The target is the bacterial cell shape-determining protein MreB.

Target sequence: MSNYSMSSIRKMLSGDIAIDLGTANTLIWMKNQEVVLNEPSIVARDKITNKIIAVGKEAKAMLGRTHKGIETVRPLRDGVIADYKMADAMIRGFIRKLNMSRIARPRIVICIPSGRTDVEQRAVKESAEHANASEVYLIEEPMAAAIGIGIDVNGPVGSMVVDIGGGTTEIAVISLNGIGALETINTAGDEQTESIVQWFKDHHKLAIGERTAEEIKCTVGSAVRTSGKSIAVKGLDLITGIPKTVQVSSDEIRQALSETVYQITAAIKRALDKTPPEHASDLIDFGIIMTGGGAQLKGLDEHIKNKTGLPVHVAEDPCYSVVKGTGIVLDSLKKFQNVLIQP

Starting minibinder sequence: RSDAMLDFQLRRFEHVARRFARSGSPRDLRYFARGIDTFLDFMERFPRPGQRYYAEQYARYLERFAGRFSSEEVDEWRRRFRRVAEADRR

Predicted structure:
């Protein structure tokens, strides 16, 4: 959050909003501003009253510190709306955090994962309408990502976009304002991190936290062999119950990640198998574009290039492609009517 | 000068422009026009170092086919390309 504070946000007048409603994190972009909200897609509620206690960062802080009266929920689990009531509470809670004028009636464009049912789509729209939106539009995540990368989604040249988020990886071929060759898997950045946690448990009998695993992934993680460094990892010895330190190499971490890398690569190959012949030539010439936070795993682009034989490009600022695309659509709704999910 | 994503996008646009050059069809004309709009829409919102070079490459294609568009459309595109090129800090 650059220059924006909570008090500055309270002074904002009615402004148009672009929302990346992700399974792991929600990002909100306001017109003429950078991202104004980036919070976990988590809700905390009282088990007895069903009252919402917190959304976002506050709710995540309660995860792992479970009290008998409090339940934490991930409403957008596994690329679906697992709990409509909690998703409503989360969406409205995030919009409320923007501290807009009570009379504000913003236009809102919300990016949702591909393949949502009509019921799921309506639930998201209604949540935004209940938060005082004047107009609500939906766009599918792979389409928003492609627009945010700067791809001409209207054009006839097919582009394969691989969006590796926190909870899901979505793979689609984009052309003529449409999505084809769609593959969605529940292996993404969170699974990469979890595979490291599980690796230490299995091979070192060491319990490490998610934050530690994420740091390991970002510092020494790689999809390919590197001339990497050894790092010291601290955790709880599961045999003795006493803290200990182990030394691990970058190659060991590569092995820990290898199954998640394989699953993503296999999903890409399945999408290629479904790609119509007329777009196959486009992919030979122009290849695959990777985006999302999980695309930042070192060597993943090289690994996919080696396994597919296709050029692979990583988007600039891959964590923001979806929200950027959603914002572009928001600013030019007439131009992008054909990519919006129709009511 | 070298920007992998802008190089990629330019190569894709050049493919569209070459197809239009060969066919002359109204459909390929529309794809060409959308390719220009897409580049300009993106760069106006997310400027990058070195964008002048890419604005100049797209503008060359516009000038090649300017006769296929109204003078109003071409003049607006020329103003936008100029703004994008001038926004480049180098």
């Amino acid at each position: 959050m650059s220059n924006y504070s909570m008090s500055s946000i309270r002074k904002m007048l009615s402004g148009d909003i672009a929302i990346d409603l992700g399974t792991a994190n929600t990002l909100i972009w306001m017109k003429n501003q950078e991202v104004v909200l980036n919070e976990p897609s988590i809700v905390a509620r009282d088990k007895i009253t069903n009252k919402i206690i917190a959304v976002g960062k506050e709710a995540k802080a309660m995860l792992g510190r479970t009290h008998k009266g409090i339940e934490t929920v991930r409403p957008l689990r596994d690329g679906v709306i697992a709990d409509y009531k909690m998703a409503d509470a989360m969406i409205r809670g995030f919009i409320r955090k923007l501290n807009m004028s009570r009379i504000a009636r913003p236009r809102i464009v919300i990016c949702i994962p591909s393949g949502r049912t009509d019921v799921e789509q309506r639930a998201v729209k209604e949540s935004a309408e209940h938060a005082n939106a004047s107009e609500v539009y939906l766009i599918e995540e792979p389409m928003a990502a492609a627009i945010g990368i700067g791809i001409d989604v209207n054009g006839p040249v097919g582009s394969m976009v691989v969006d590796i988020g926190g909870g899901t990886t979505e793979i689609a071929v984009i052309s003529l304002n449409g999505i084809g060759a769609l593959e969605t898997i529940n292996t993404a950045g969170d699974e990469q991190t979890e595979s490291i946690v599980q690796w230490f448990k299995d091979h070192h009998k060491l319990a490490i936290g998610e934050r530690t695993a994420e740091e390991i992934k970002c510092t020494v993680g790689s999809a390919v062999r590197t001339s990497g460094k050894s790092i010291a990892v601290k955790g709880l010895d599961l045999i003795t119950g006493i803290p200990k330190t182990v030394q691990v190499s970058s190659d060991e971490i590569r092995q820990a990640l290898s199954e998640t890398v394989y699953q993503i690569t296999a999903a890409i190959k399945r999408a290629l198998d479904k790609t119509p012949p007329e777009h196959a030539s486009d992919l030979i010439d122009f290849g695959i574009i990777m985006t999302g936070g999980g695309a930042q795993l070192k060597g993943l682009d090289e690994h996919i290039k080696n396994k597919t034989g296709l050029p692979v490009h990583v988007a600039e600022d891959p964590c923001y492609s979806v929200v950027k695309g959603t914002g572009i659509v928001l600013d030019s709704l007439k131009k992008f009517q054909n990519v919006l999910i129709q009511p | 000068r070298s920007d992998a994503m802008l190089d990629f996008q330019l190569r894709r646009f050049e493919h569209v422009a070459r197809r239009f050059a060969r066919s002359g069809s109204p459909r390929d004309l529309r794809y060409f026009a959308r390719g220009i709009d897409t580049f300009l829409d993106f760069m106006e919102r997310f400027p990058r170092p070195g964008q002048r070079y890419y604005a100049e490459q797209y503008a060359r294609y516009l000038e090649r086919f300017a006769g296929r568009f109204s003078s109003e459309e071409v003049d607006e595109w020329r103003r936008r390309f100029r703004r994008v090129a001038e926004a480049d800090r180098r």

Nothing here was measured at the bench: the structures and all effects on binding are a model's predictions.

The first variant carries p.Met5Trp in the binder's first helix, where methionine rests against target Ile289 and Ala315. Predicted affinity is essentially unchanged, so the starting design remains the parent, the best design so far and the basis for comparison. Tryptophan keeps both contacts and reaches target Ile149, hydrogen bonding to its backbone. Binder Arg12, however, loses its hydrogen bonds to target Val157 and Gly158, which may cancel the gain.

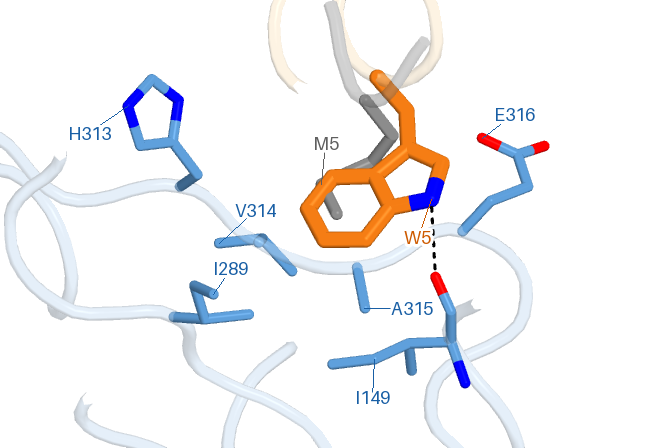
The p.Met5Trp change, with the old side chain in gray, the new one in orange and target residues, including Ile149, Ile289 and Ala315, in blue. These views use one predicted model apiece and draw its polar contacts as dashes; the text counts only contacts that most of the models share.

Next, p.Arg45Ser is paired with p.Phe46Asn. Binder Arg45, in the second helix, touches target Ile328 and forms a salt bridge with Asp331, while Phe46, in the following binder loop, lies against target Lys324 and Ile328. Predicted affinity decreases sharply. The binder cannot be placed reliably, so there are no new contacts to inspect. Two short polar residues probably give up both the charge pair and the nonpolar packing.

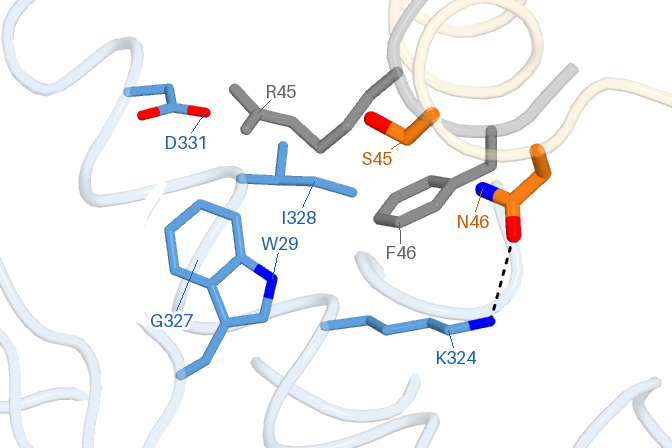
The p.Arg45Ser and p.Phe46Asn changes, with target Lys324, Ile328 and Asp331.

The change p.Phe42Trp enlarges a second-helix ring that sits on target Gly148, Ile149, Gly150 and Ile328. This variant is predicted to bind about as tightly as the parent and is not kept. Tryptophan retains those neighbors and hydrogen bonds to the Gly148 backbone, while binder Arg11 and Arg12 lose some contact. Glycines leave the target backbone exposed, which plausibly makes room for either flat ring.

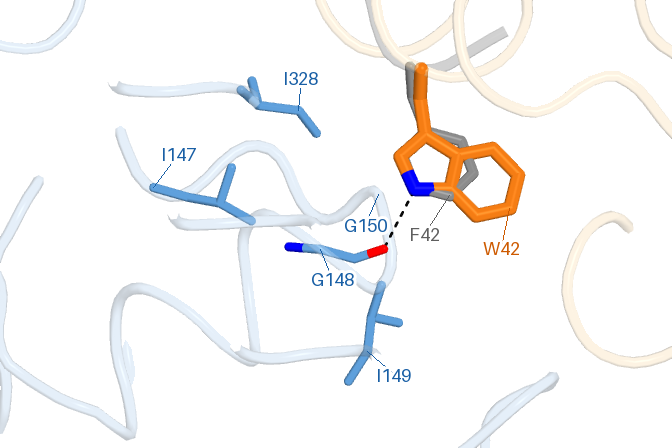
The p.Phe42Trp change beside target Gly148, Ile149, Gly150 and Ile328.

The same substitution in the loop, p.Phe46Trp, replaces the ring touching target Lys324 and Ile328. Predicted affinity decreases. Tryptophan holds on to Lys324, but neither it nor binder Phe42 now reaches Ile328. The larger ring seems to fit poorly enough to disturb its neighbor's packing as well.

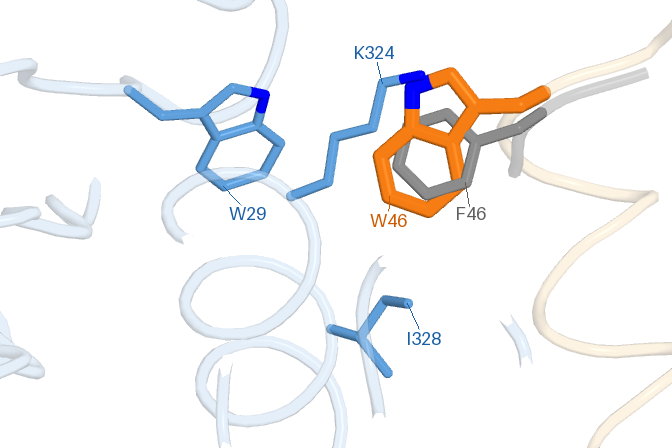
The p.Phe46Trp change near target Trp29, Lys324 and Ile328.

With p.Phe46Asp, a short acidic side chain takes that ring's place beside target Lys324 and Ile328. The variant is predicted to bind more weakly. Aspartate forms a salt bridge with Lys324, but both it and binder Phe42 are out of contact with Ile328, and binder Arg48 ends up near the like-charged lysine. A charge pair apparently cannot repay the lost hydrophobic contact.

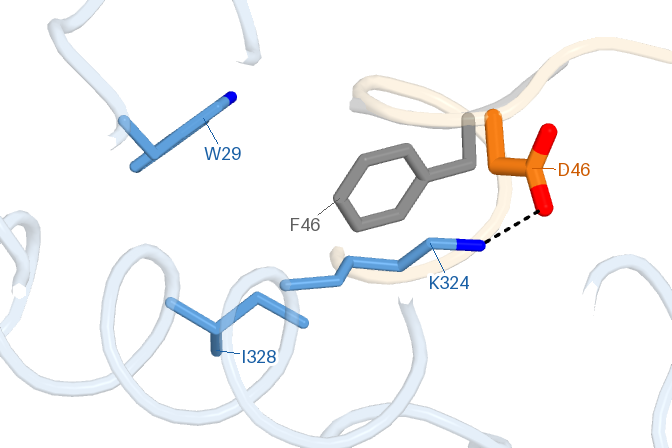
Target Trp29, Lys324 and Ile328 around the p.Phe46Asp change.

Another variant combines p.Arg12Trp and p.Thr38Leu. From the binder's first helix, Arg12 hydrogen bonds to target Ser159 and the backbone of Val157 and Gly158, and leans on Val157 and Phe286. Binder Thr38, in the second helix, touches target Asp152. There is a large decrease in predicted affinity, and no dependable bound structure emerges. Tryptophan cannot reproduce arginine's fan of hydrogen bonds, and leucine is a poor partner for a carboxylate, so either change could be responsible.

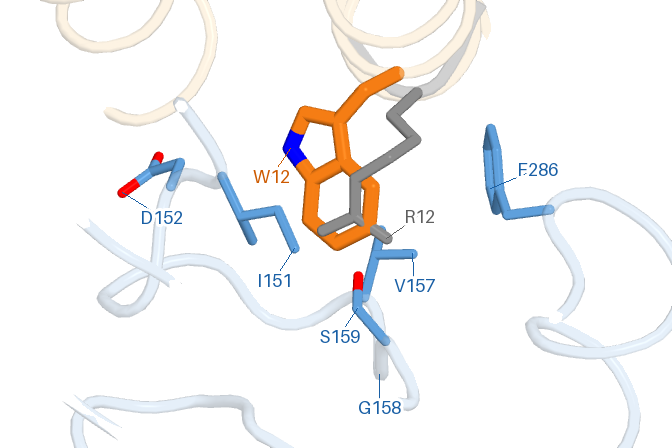
The p.Arg12Trp change, with target Val157, Gly158, Ser159 and Phe286.

The pair p.Arg12Val and p.Tyr31Ile replaces the same hydrogen-bonding arginine, along with a second-helix tyrosine that covers target Gly155, Pro156 and Leu176. The result is predicted to bind far more weakly, and its position on the target is again uncertain. Both variants lacking binder Arg12 fare badly, which suggests that its hydrogen bonds matter, although neither tests it alone.

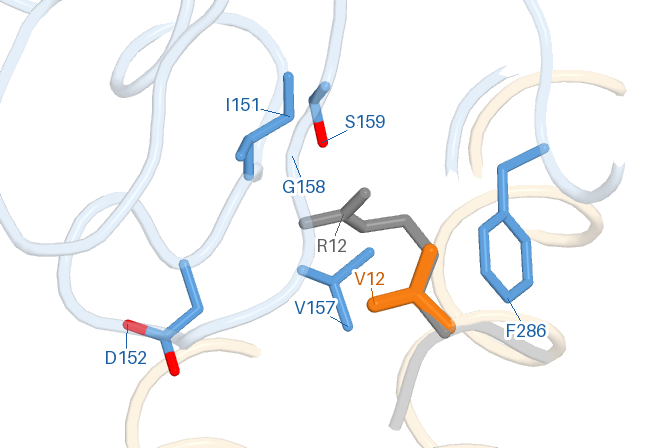
The p.Arg12Val change, with target Val157, Gly158, Ser159 and Phe286.

In the first helix, p.Phe8Leu alters a residue lodged among target Phe286, Ile289 and His313. Predicted affinity increases greatly, and this variant becomes the parent. Leucine touches the same residues, while binder Gln9 gains contact with target Ile151 and loses a hydrogen bond to the Ile149 backbone. These contacts do not explain so large an effect. One possibility is that the smaller hydrophobic side chain lets the helix settle more comfortably.

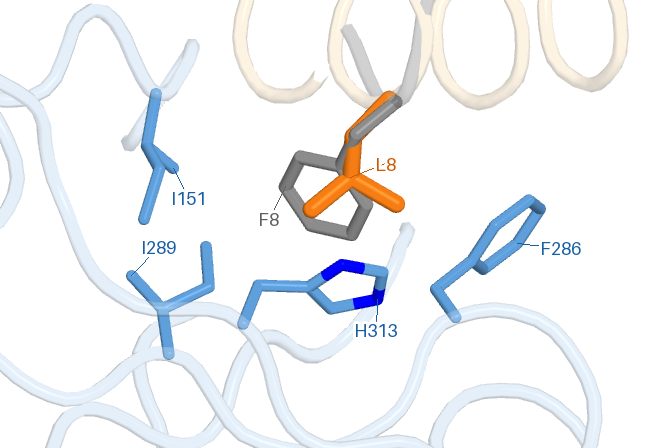
The p.Phe8Leu change among target Ile151, Phe286, Ile289 and His313.

On this parent come p.Met5Ile and p.Arg45Ala. The methionine contacts target Ile289 and Ala315, and the arginine touches target Ile328, pairs with Asp331 and hydrogen bonds to Ser332. Predicted affinity hardly moves, and neither change is carried forward. Isoleucine lies against target Val314 and Ala315, while alanine only grazes Ile328. Unless the changes offset each other, the salt bridge is dispensable, hinting that losing binder Phe46 contributed to the earlier decrease with p.Arg45Ser and p.Phe46Asn.

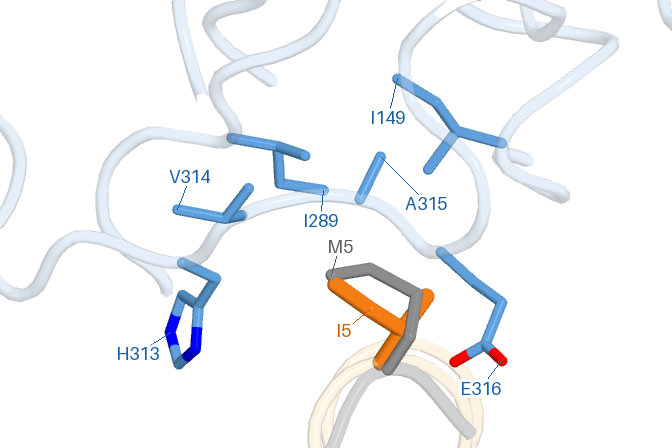
The p.Met5Ile change near target Ile289, Val314 and Ala315.

Two first-helix changes, p.Gln9Thr and p.Arg11Ile, arrive together. Binder Gln9 meets target Gly150 and Ile151, and binder Arg11 lies along target Phe286 while hydrogen bonding to the Asp285 backbone. This variant is predicted to bind much more weakly. Threonine scarcely reaches Gly150, and isoleucine keeps the Phe286 contact without the hydrogen bond. Both new residues are shorter and branch at the beta carbon, so lost reach and a less stable helix may each contribute.

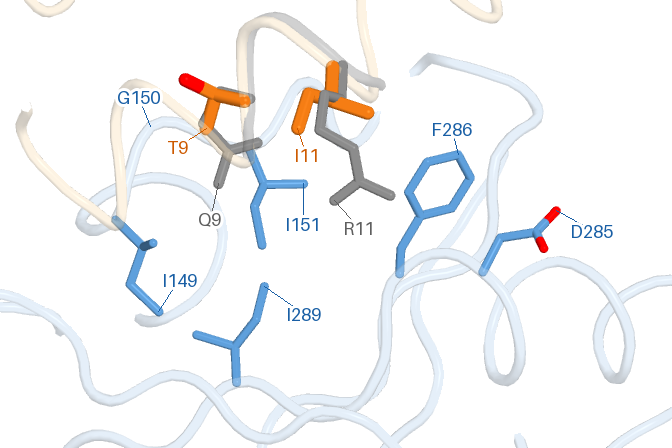
The p.Gln9Thr and p.Arg11Ile changes, with target Gly150, Ile151, Asp285 and Phe286.

The change p.Arg34Met removes a positive charge from the second helix, at a residue touching target Asn154. Predicted affinity stays level, and the parent is retained. Methionine makes the same contact. Elsewhere, the backbone of binder Gly35 gains a hydrogen bond to target Asp152, and binder Arg19 leaves target Pro156. The charge at position 34 appears to add little.

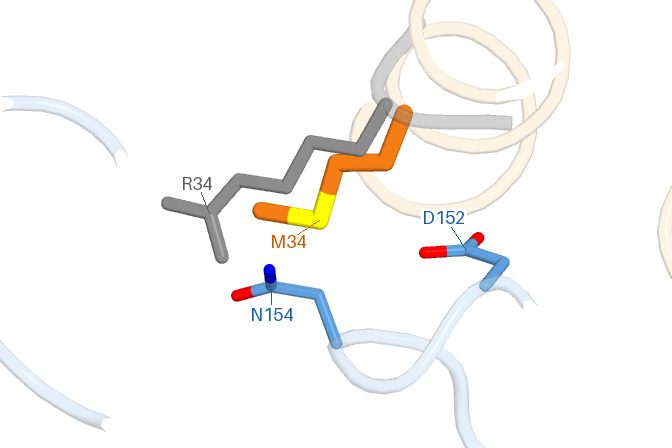
The p.Arg34Met change beside target Asp152 and Asn154.

The next variant joins p.Leu8Asn with p.Phe46Tyr. In the parent, the leucine sits against target Phe286, Ile289 and His313, and the phenylalanine against target Trp29, Lys324 and Ile328. Predicted affinity decreases steeply. Asparagine trades its packing for hydrogen bonds to His313 and the Phe286 backbone, while tyrosine bonds to the Lys324 backbone and loses Trp29. Polar groups must shed water to enter an interface, and the new bonds may not cover that cost. The two changes cannot be judged separately.

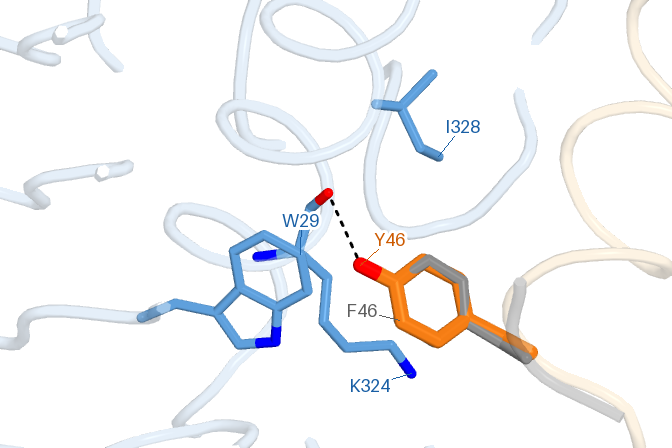
The p.Phe46Tyr change near target Trp29, Lys324 and Ile328.

With p.Val16Arg and p.Arg34Pro, each helix receives a change. Binder Val16 only brushes target Pro156 and Val157, and binder Arg34 touches target Asn154. The combination is predicted to bind far more weakly. The new arginine forms a salt bridge with target Asp152 and proline still meets Asn154, though binder Arg19 loses Pro156. The contacts explain little here. Proline lacks the amide hydrogen that a helix relies on and is the likelier cause, but crowding by arginine is also possible.

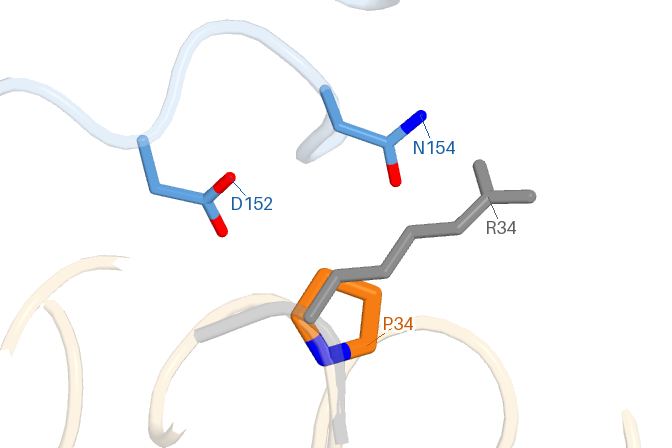
Target Asp152 and Asn154 beside the p.Arg34Pro change.

Back in the loop, p.Phe46Ser replaces the ring that contacts target Trp29, Lys324 and Ile328. A decrease in predicted affinity follows. Serine makes only glancing contact with Lys324. Together with the tryptophan and aspartate results, this suggests that the site favors a hydrophobic group of about phenylalanine's size.

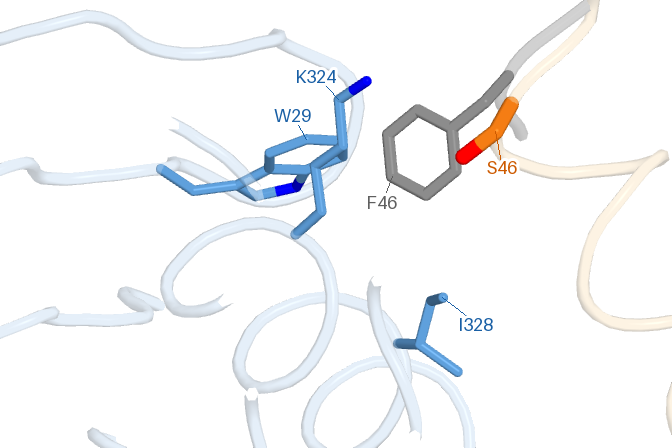
The p.Phe46Ser change, with target Trp29, Lys324 and Ile328.

In the second helix, p.Arg34Ser accompanies p.Asp41Ile. The arginine rests on target Asn154, and the aspartate forms a salt bridge with target Lys335. This variant is predicted to bind more tightly and becomes the parent. Serine hydrogen bonds to target Asp152, Asn154 and Lys335, isoleucine lies against that lysine, and the backbone of binder Gly35 bonds to Asp152. A small polar residue may let the helix approach closely while isoleucine covers the lysine's hydrocarbon stem, but the credit belongs to the pair.

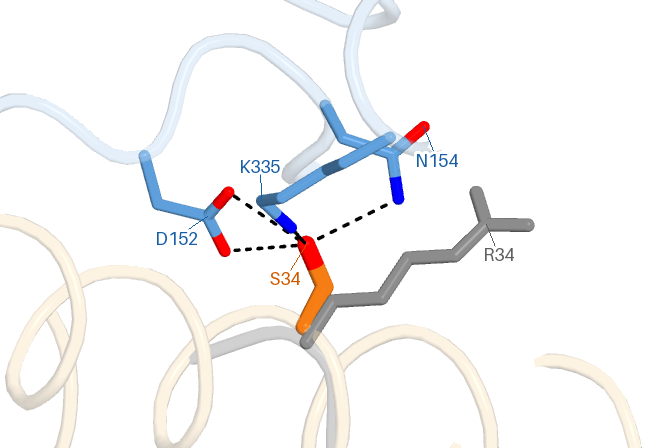
The p.Arg34Ser change among target Asp152, Asn154 and Lys335.

The change p.Gln9His puts a ring in the first helix, where glutamine touches target Gly150 and Ile151. Predicted affinity is about the same, so the parent stands. Histidine keeps those contacts and adds packing and a backbone hydrogen bond at target Ile149, while binder Arg12 loses its bond to target Gly158. As with p.Met5Trp, a local gain may be offset nearby.

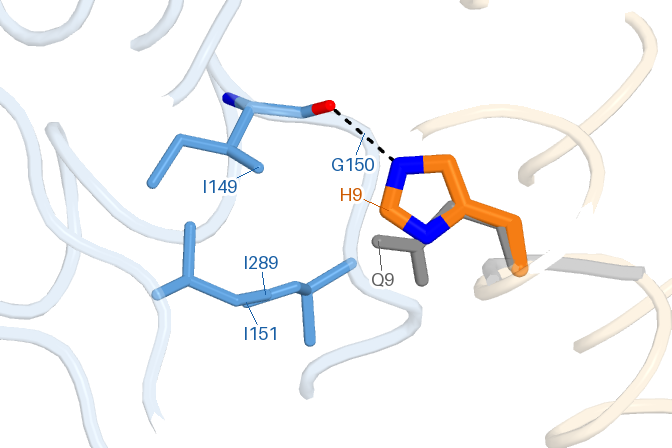
The p.Gln9His change beside target Ile149, Gly150 and Ile151.

The best design of the series carries p.Phe8Leu, p.Arg34Ser and p.Asp41Ile. It is predicted to bind far more tightly than the starting design, and its interface is modelled with confidence.

Its sequence: RSDAMLDLQLRRFEHVARRFARSGSPRDLRYFASGIDTFLIFMERFPRPGQRYYAEQYARYLERFAGRFSSEEVDEWRRRFRRVAEADRR

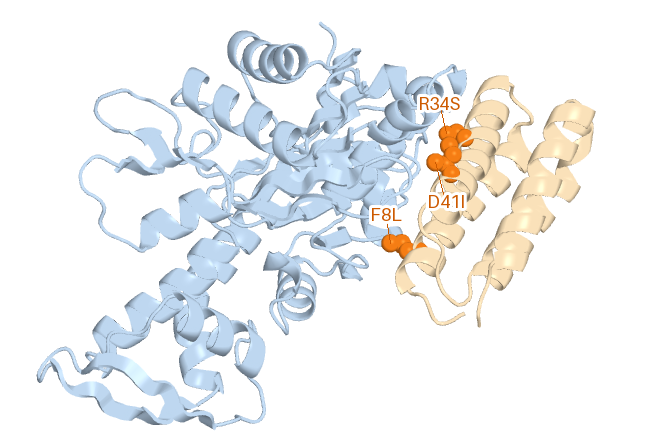
The whole final complex, with the target in pale blue, the binder in pale orange and the side chains that differ from the start as orange spheres.

Against this face of MreB, the predictions favor hydrophobic side chains of well-matched size. The clearest cases are leucine at binder position 8, against target Phe286, Ile289 and His313, and phenylalanine at position 46, against target Trp29, Lys324 and Ile328. Binder position 42 accepts either phenylalanine or tryptophan over the target backbone around Gly150.

Around these anchors, the predictions favor keeping binder Arg12 for its hydrogen bonds to target Val157, Gly158 and Ser159, along with binder Gln9 (or histidine), Arg11, Tyr31 and Thr38, although the evidence for needing them comes from paired changes. They also favor a small polar serine at binder position 34 together with a nonpolar isoleucine at 41, facing target Asp152, Asn154 and Lys335. Binder positions 5 and 45 appear more tolerant.

The predictions disfavor a small polar, acidic or oversized residue at binder position 46 and, less certainly, a polar residue at 8, short branched residues at 9, 11 and 12, and proline within the second helix. An added hydrogen bond or salt bridge does not by itself increase predicted affinity, especially when it displaces hydrophobic packing.